Substitutions in a nanobody against a DUF6514 family protein

The target is a DUF6514 family protein from an uncultured Agathobaculum species.

Target sequence: MAQYFYYPVPQKLILQEEETEYVSYGISVFQILEGSAREIHLVSDVSLDRDFVFTLAHRCTVKQLAPVHLLDVILDTLY

Starting nanobody, numbered sequentially along the chain like the target: QVQLQESGGGLVQPGGSLRLSCAASGRTSGLAIASWFRQAPGKEREFVAVASLIDDNTFYADSVQGRFTVSRDDAKNTVYLQMNSLKPEDTAVYYCAITAREGPSSTYEYWGQGTQVTVSS

The predicted pose of the binder on its target:
């Protein structure tokens, strides 16, 4: 019925003391229902490692992870 | 702010193929995902496929898995839906939608006008 698409999100962040911009990656969750795809959740600043976040988002999509479990999966994968 | 133009629809026999195009113009920064939906007469619009515009991540409705493929040409700001092994049940108006990220927690969805696909013997 409901389908989910986990999308990696590049984010420009600033190190306050150094005023330096850097890129971090979050994961956005789109819910796909009849006739629309809407963002229902965003976890910001998951990792600086692009390949890690892109691979994780892809895996969540393929396995159709329920969005309530996203934070647990992120924490389990980081540790 | 983003205009979408679908093309490539038409009449085709069962088992045939068509490739739909969705060309984006206007402000094309922040484009996140491209989706295809379809609506048959007397039915609600249904999901067909979605693709990330920044990586290779895709997802398909079960009814089209293995037969349809989304691709893109970033130089032309165009997304494609390759439809193979078409069945009469695929007859519908096909819509392209693009979701753009407009702020840290803000997205907008833009829609094309639709293109008719008819699969009939």
């Amino acid at each position: 019925m409901a389908q989910y698409f986990y999308y990696p999100v590049p984010q420009k962040l600033i190190l306050q003391e150094e005023e330096t911009e850097y890129v971090s990656y979050g994961i956005s969750v789109f819910q796909i229902l009849e006739g629309s795809a809407r963002e229902i959740h965003l976890v910001s600043d998951v990792s600086l490692d692009r390949d890690f976040v892109f691979t994780l988002a892809h895996r969540c999509t393929v396995k159709q992870l329920a969005p309530v479990h996203l934070l647990d999966v992120i924490l389990d994968t980081l540790y | 702010q983003v205009q979408l133009q679908e093309s490539g629809g038409g009449l085709v026999q069962p088992g045939g193929s068509l490739r739909l195009s969705c060309a984006a113009s206007g402000r094309t920064s922040g484009l996140a995902i491209a989706s295809w939906f379809r609506q048959a007469p007397g039915k609600e619009r249904e999901f067909v496929a979605v693709a990330s515009l920044i990586d290779d991540n895709t997802f398909y409705a079960d009814s089209v898995q293995g037969r349809f493929t989304v691709s893109r040409d970033d130089a032309k700001n165009t997304v494609y839906l390759q439809m193979n092994s078409l069945k009469p049940e695929d007859t519908a108006v096909y819509y392209c939608a693009i979701t753009a990220r407009e702020g840290p927690s803000s997205t907008y969805e833009y829609w094309g006008q639709g293109t008719q696909v008819t699969v009939s013997s």

All the structures and binding effects described here are computational estimates, and only experiments could confirm them.

We begin with Ser29Phe + Ile33Leu + Pro104Glu, and predicted binding is stronger. In the binder's CDR1, position 29 makes no lasting contact with the target before or after, while Leu33 rests against target Phe5, Tyr7 and Phe30, just as isoleucine does. In CDR3, Pro104 grazes target Leu42, and Glu104 grazes Gln11 as well. Elsewhere, binder Trp111 gains contact with target Ser36, while binder Asp55 and Asn57 give up some of theirs. Leucine may fit the aromatic patch better, but the substitutions arrive together, so none can take the credit. All three go into the working design.

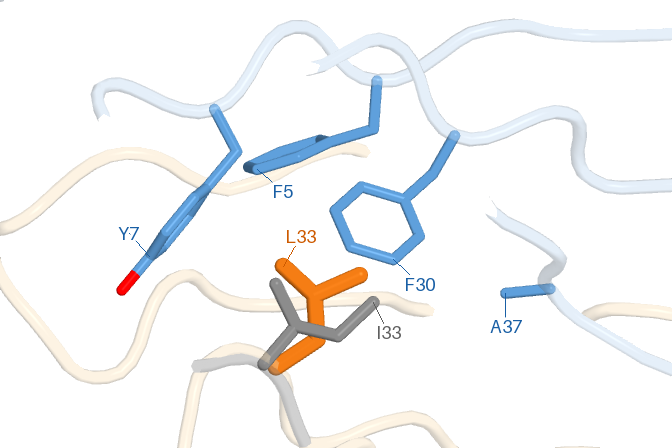
Ile33Leu is shown with target Phe5, Tyr7, Phe30 and Ala37, with the old side chain in gray, the new one in orange and target residues in blue. In every panel, a dashed line is a polar contact in that particular model; the discussion ignores those that don't recur across predictions.

The next round tries Ser105Leu in CDR3, which is predicted to diminish binding. The serine lightly touches target Glu39 and Leu42, whereas the leucine finds no stable partner, and binder Trp111 loses target Ser36. A greasy side chain with nothing to bury itself against probably offers little here, so serine stays.

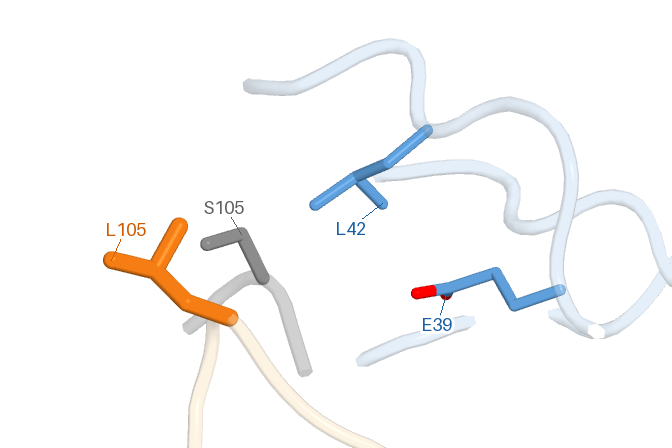
Ser105Leu is shown with target Glu39 and Leu42.

With Val50His, in CDR2, the design ranks far lower. The valine sits against target Phe5 and Ile32, both hydrophobic, and with histidine the complex can no longer be modelled reliably. We can infer that a larger, polar ring is hard to fit into a spot suited to a compact hydrocarbon. We keep the valine.

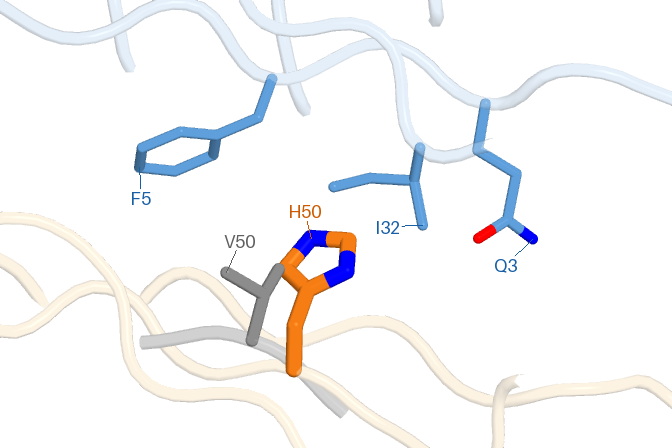
Val50His is shown with target Gln3, Phe5 and Ile32.

Ala32Val, in CDR1, is predicted to be harmful. Both side chains lie against target Tyr7, so the extra carbons bring no new partner, although binder Asn57 picks up target Phe5 and a hydrogen bond to Thr61. These contacts do not explain the decline, and the substitution is set aside.

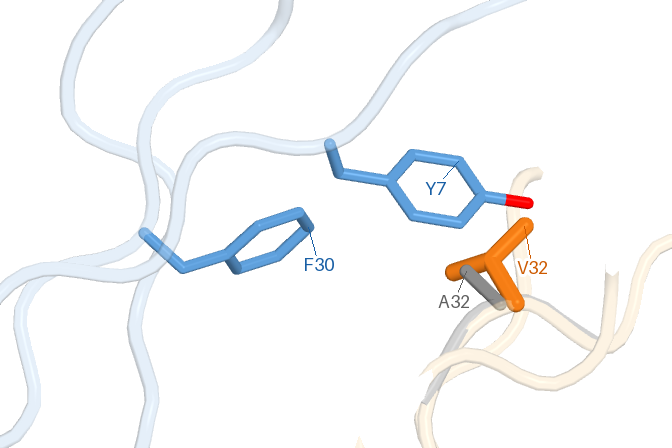
Ala32Val is shown with target Tyr7 and Phe30.

Now take Ala32Val + Val50Phe + Ser52Arg, for which predicted binding is much weaker. In the working design, these binder residues are all small, with Ala32 against target Tyr7, Val50 against Phe5 and Ile32, and Ser52 against Phe5 and Tyr7. Enlarging them together leaves no trustworthy binding arrangement. Crowding over the target's aromatic strand is a reasonable guess, but we cannot divide the blame, and the combination is dropped.

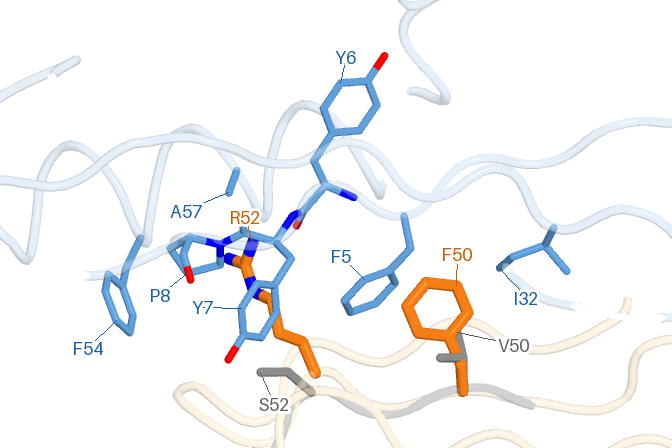
Ser52Arg and Val50Phe are laid onto the earlier design's pose, with target residues including Phe5, Tyr7 and Ile32.

Ser35Asn, at the end of CDR1, ranks lower. Serine and asparagine each just brush target Ala37, but with asparagine, binder Ser52 loses target Tyr7 and binder Trp111 loses Ser36. The longer side chain may nudge the two surfaces out of register. Serine remains.

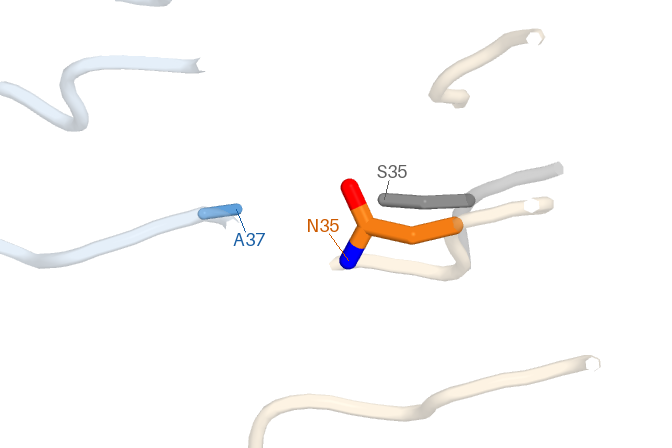
Ser35Asn is shown with target Ala37.

Back in CDR2, Ile54Tyr is predicted to diminish binding. The isoleucine nestles among target Tyr7, Pro10 and Phe54. Tyrosine trades Pro10 for Pro8 and adds a hydrogen bond to the backbone of target Tyr6, and the neighboring binder residues Asp55 and Asn57 gain contacts too. However, binder Leu33 and Ser52 both lose target Tyr7. The ring seems to win its new interactions at the expense of the central packing, and we stay with isoleucine.

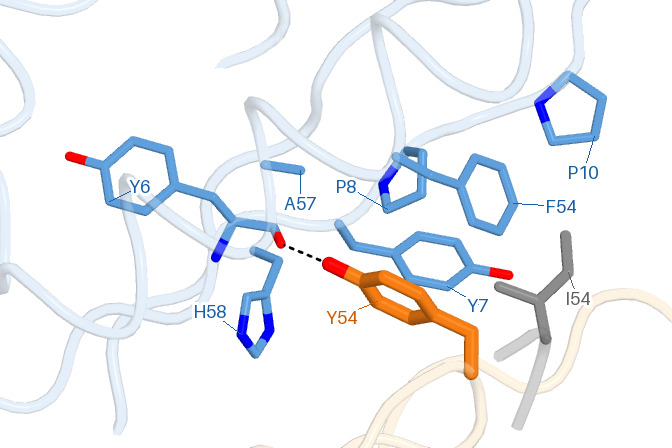
Ile54Tyr is shown with target residues including Tyr6, Tyr7, Pro8, Pro10 and Phe54.

Next comes Asn57Val, also in CDR2, and it is predicted to be very damaging. The asparagine lies against His58, on a helix of the target, and forms a hydrogen bond with it. Valine still touches His58 and also reaches target Phe5, but its side chain cannot make hydrogen bonds. Added hydrophobic contact apparently fails to replace that polar link, so asparagine is retained.

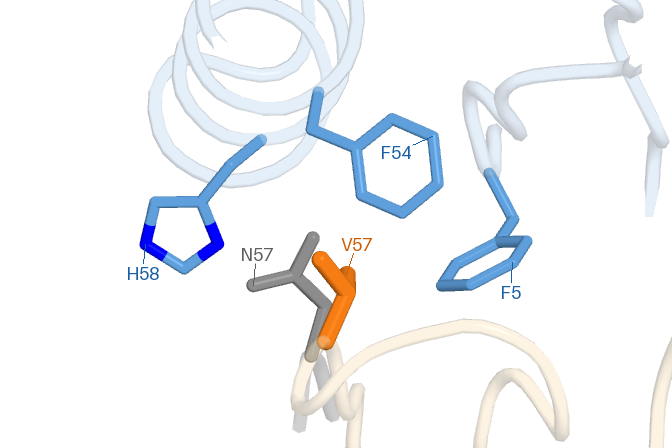
Asn57Val is shown with target Phe5, Phe54 and His58.

For Ser52Leu, predicted binding is much weaker. This CDR2 serine fits closely against target Phe5 and Tyr7, while the leucine only skims Tyr6 and Tyr7. Binder Ile54 also loses target Tyr7, and binder Phe59 loses Gln64. Leucine might look like a natural partner for aromatic rings, but there is probably too little room for it here. The working design keeps its serine.

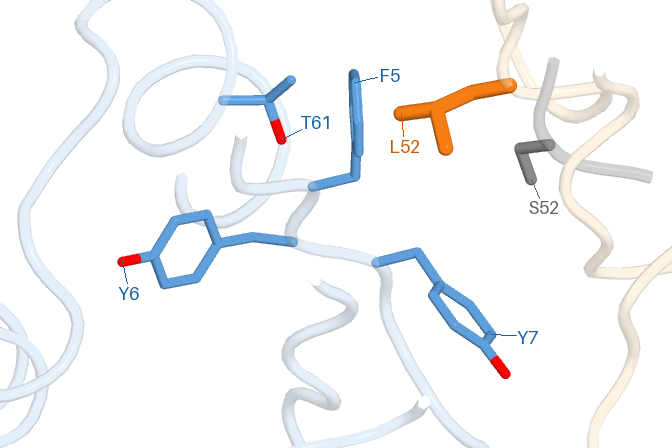
Ser52Leu is shown with target Phe5, Tyr6, Tyr7 and Thr61.

We move to CDR3 for Glu109His, which ranks far lower. The glutamate leans on target Ser36 and forms a hydrogen bond to the backbone of Ala37. Histidine keeps a bond to that backbone but loses Ser36. The changes spread, with binder Arg45 losing its packing against target Gly35, binder Ile54 trading Pro10 for Pro8, and binder Asp55 leaving target Phe54. A backbone hydrogen bond alone is apparently not enough, and histidine is not adopted.

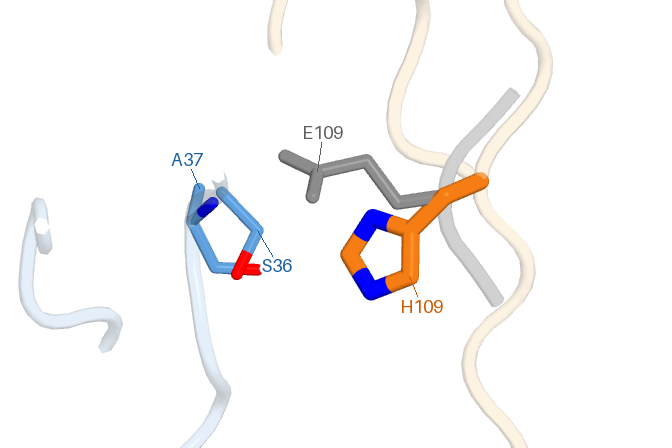
Glu109His is shown with target Ser36 and Ala37.

At the same position, Glu109Val is predicted to diminish binding sharply. This time no dependable model of the complex emerges. Valine is short and nonpolar, so it presumably cannot reproduce the glutamate's reach to target Ser36 or its bond to the Ala37 backbone. Glutamate stays.

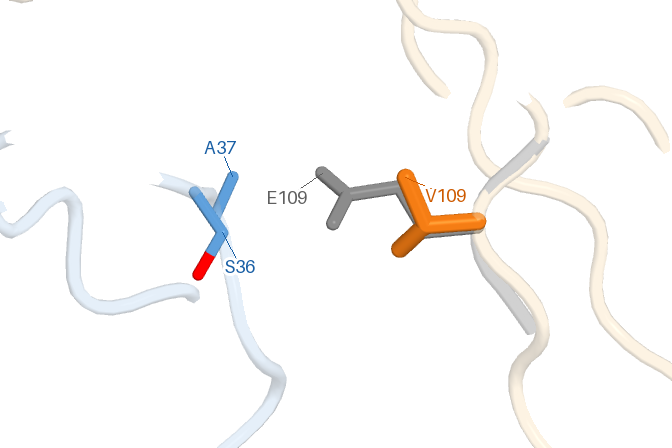
Glu109Val is laid onto the earlier design's pose, with target Ser36 and Ala37.

Glu109Gln is predicted to be harmful, though less so than histidine or valine. Glutamine has nearly the shape of glutamate and preserves the bond to the target's Ala37 backbone, but the Ser36 contact goes, and binder Ser52 loses target Tyr7. Taken together, these variants suggest that a long, flexible polar side chain matters here and that the negative charge adds something further. We again keep glutamate.

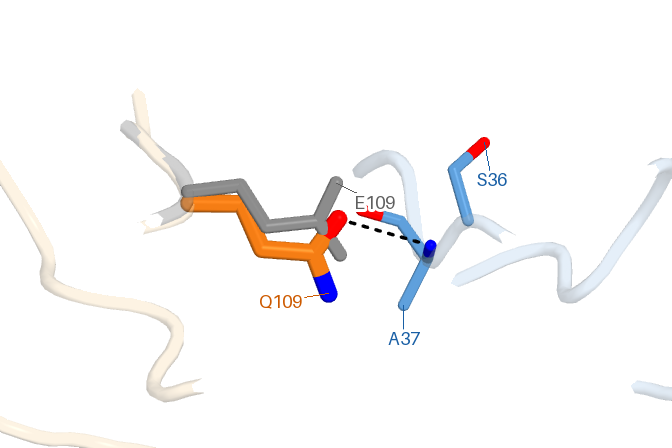
Glu109Gln is shown with target Ser36 and Ala37.

With Asn57Ala, predicted binding is weaker. Alanine touches target Thr61 and gives up His58, which now packs and hydrogen-bonds with binder Asp55 instead. Meanwhile, binder Leu33 and Ser52 lose target Tyr7. Alanine and valine both remove the asparagine's hydrogen bond, and the stand-in from Asp55 may be why alanine costs less. Asparagine holds its place.

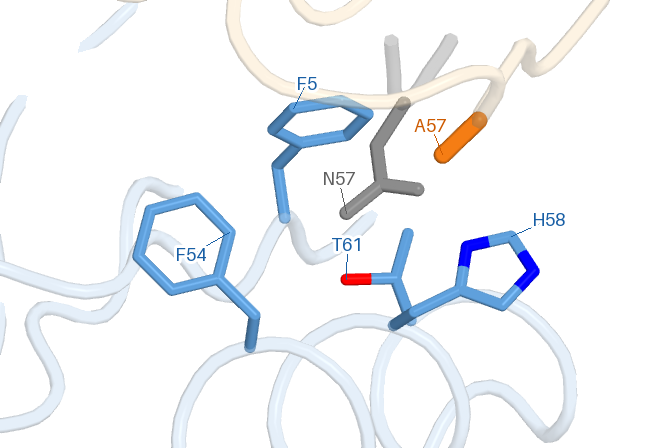
Asn57Ala is shown with target Phe5, Phe54, His58 and Thr61.

Asp55Arg, in CDR2, ranks far lower. The aspartate rests against target Phe54, and with arginine the binder's placement becomes uncertain. This substitution both reverses the charge and greatly lengthens the side chain, and we cannot tell which matters more. It is not carried forward.

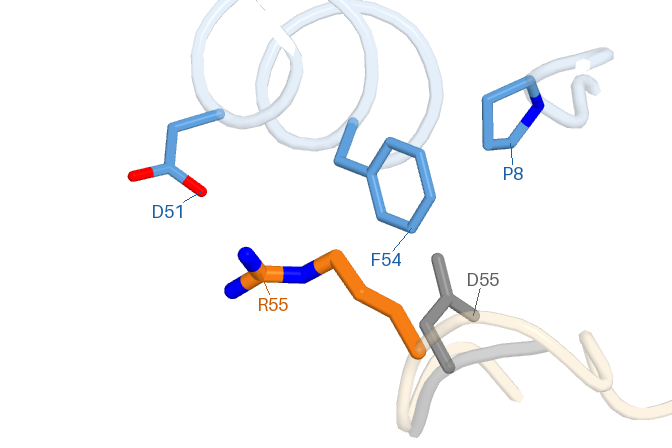
Asp55Arg is shown with target Pro8, Asp51 and Phe54.

Then we have Ser35Asp, which is predicted to be highly damaging. The serine has only a glancing contact with target Ala37, yet aspartate leaves the complex without a credible pose. Asparagine, of similar size, costs less, so the likely reading is that extra bulk is unwelcome here and a negative charge more so. Serine is kept.

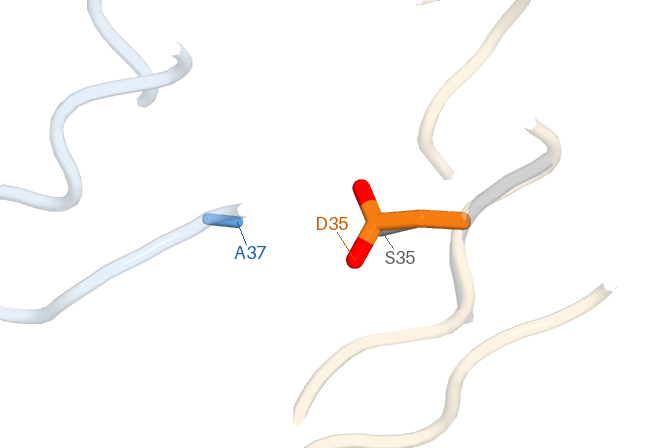
Ser35Asp is laid onto the earlier design's pose, with target Ala37.

Gly103Ser, in CDR3, is predicted to boost binding. Neither residue stays in contact with the target, so the contacts offer no explanation. Serine allows fewer backbone shapes than glycine and might steady the loop, but that is conjecture. Ser103 joins the working design.

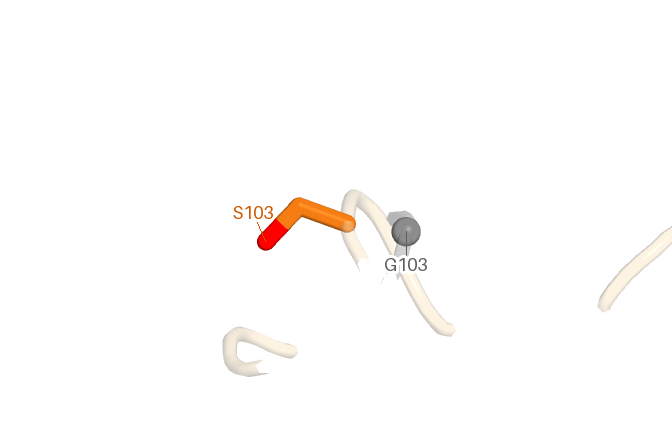
Gly103Ser is shown with no target residue near enough to be drawn.

We return to CDR1 with Ala32Asp, and it is predicted to be advantageous. Aspartate keeps the alanine's contact with target Tyr7 and adds a hydrogen bond to it, although it also brings a negative charge near target Glu39. Around it, binder Val50 gains target Phe30, Asp55 gains Pro8 and Phe59 gains Ile32, while a few other contacts fade, including that of binder Ser52 with target Tyr7. Since valine offers this tyrosine only bulk, the hydrogen bond is the likeliest source of the gain, and it appears to outweigh any repulsion. Asp32 enters the working design.

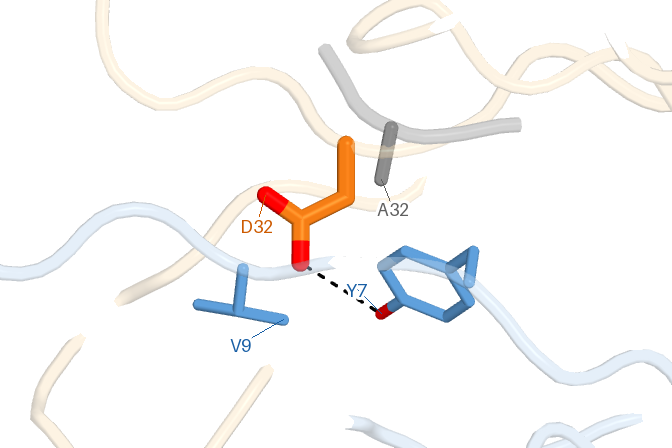
Ala32Asp is shown with target Tyr7 and Val9.

For Phe59Leu + Arg101Gln + Glu109Ala, predicted binding is far weaker. In the working design, Phe59 of CDR2 spreads over target Gln3, Phe5, Ile32 and Thr61. Arg101 of CDR3 hydrogen-bonds to target Tyr7, lies against Val9 and forms a salt bridge with Glu39, while binder Glu109 by now only grazes target Phe30, Ala37 and Arg38. The variant removes a broad ring and both charges, and it yields no reliable complex. Any of these losses could be responsible, and none of the substitutions is kept.

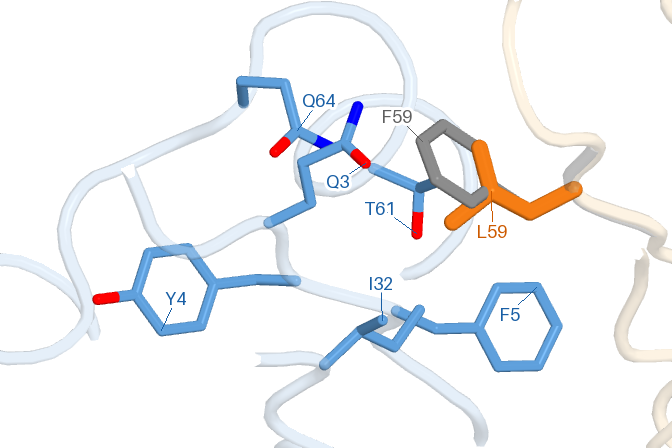
Phe59Leu is laid onto the earlier design's pose, with target residues including Gln3, Phe5, Ile32 and Thr61.

Asp55Trp ranks far lower. The aspartate touches target Pro8 and Phe54, and tryptophan extends this to target Ala57 and His58, with binder Leu31 also reaching Pro8 and Phe54. But binder Asp32 loses both its packing and its hydrogen bond with target Tyr7. The big ring seems to shift the binder away from a more valuable interaction. As with arginine, a large side chain without the negative charge fares badly here, so aspartate stays.

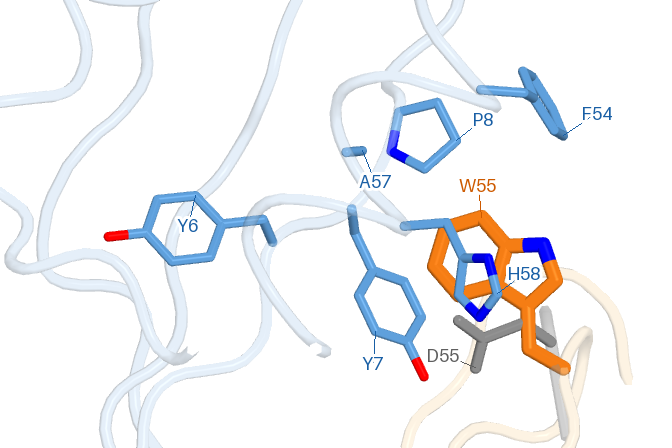
Asp55Trp is shown with the old binder laid onto the new pose, alongside target residues including Tyr7, Pro8, Phe54, Ala57 and His58.

The best design overall therefore carries Ser29Phe + Ala32Asp + Ile33Leu + Gly103Ser + Pro104Glu. It ranks far higher than the starting nanobody, and its interface is predicted with confidence, including a hydrogen bond from binder Glu104 to target Ser44.

Final sequence: QVQLQESGGGLVQPGGSLRLSCAASGRTFGLDLASWFRQAPGKEREFVAVASLIDDNTFYADSVQGRFTVSRDDAKNTVYLQMNSLKPEDTAVYYCAITARESESSTYEYWGQGTQVTVSS

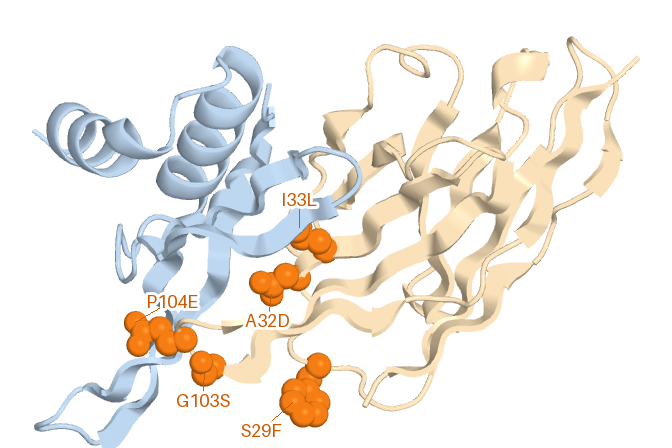
The whole final complex is shown with the target in pale blue, the binder in pale orange and the side chains that differ from the start as orange spheres.

So what does this target want? The predictions favor a close fit over its hydrophobic strand residues Phe5, Tyr7, Phe30 and Ile32. On the binder, that means a compact valine at 50, a small serine at 52 and aliphatic side chains at 33 and 54. Binder Phe59 covers one side of this patch, and the framework residues Phe37, Arg45 and Phe47 meet the stretch from target Ile32 to Ser36, although none of these is tested on its own.

Around that core, the predictions favor well-placed polar groups: binder Asp32 bonded to target Tyr7, binder Asn57 bonded to target His58, and the binder's acidic residues at 55 and 109. Binder Arg101 pairs with target Glu39, though its separate contribution is unknown. Serine is preferred at binder positions 35, 103 and 105, even with little or no direct contact.

The changes to avoid, by these predictions, are added bulk at binder positions 35, 50, 52, 54 and 55, nonpolar side chains at 57 and 105, and replacement of Glu109. Be wary, too, of new contacts that come at the cost of the binder's hold on target Tyr7, because a larger side chain can touch more of this target and still be predicted to bind it less well.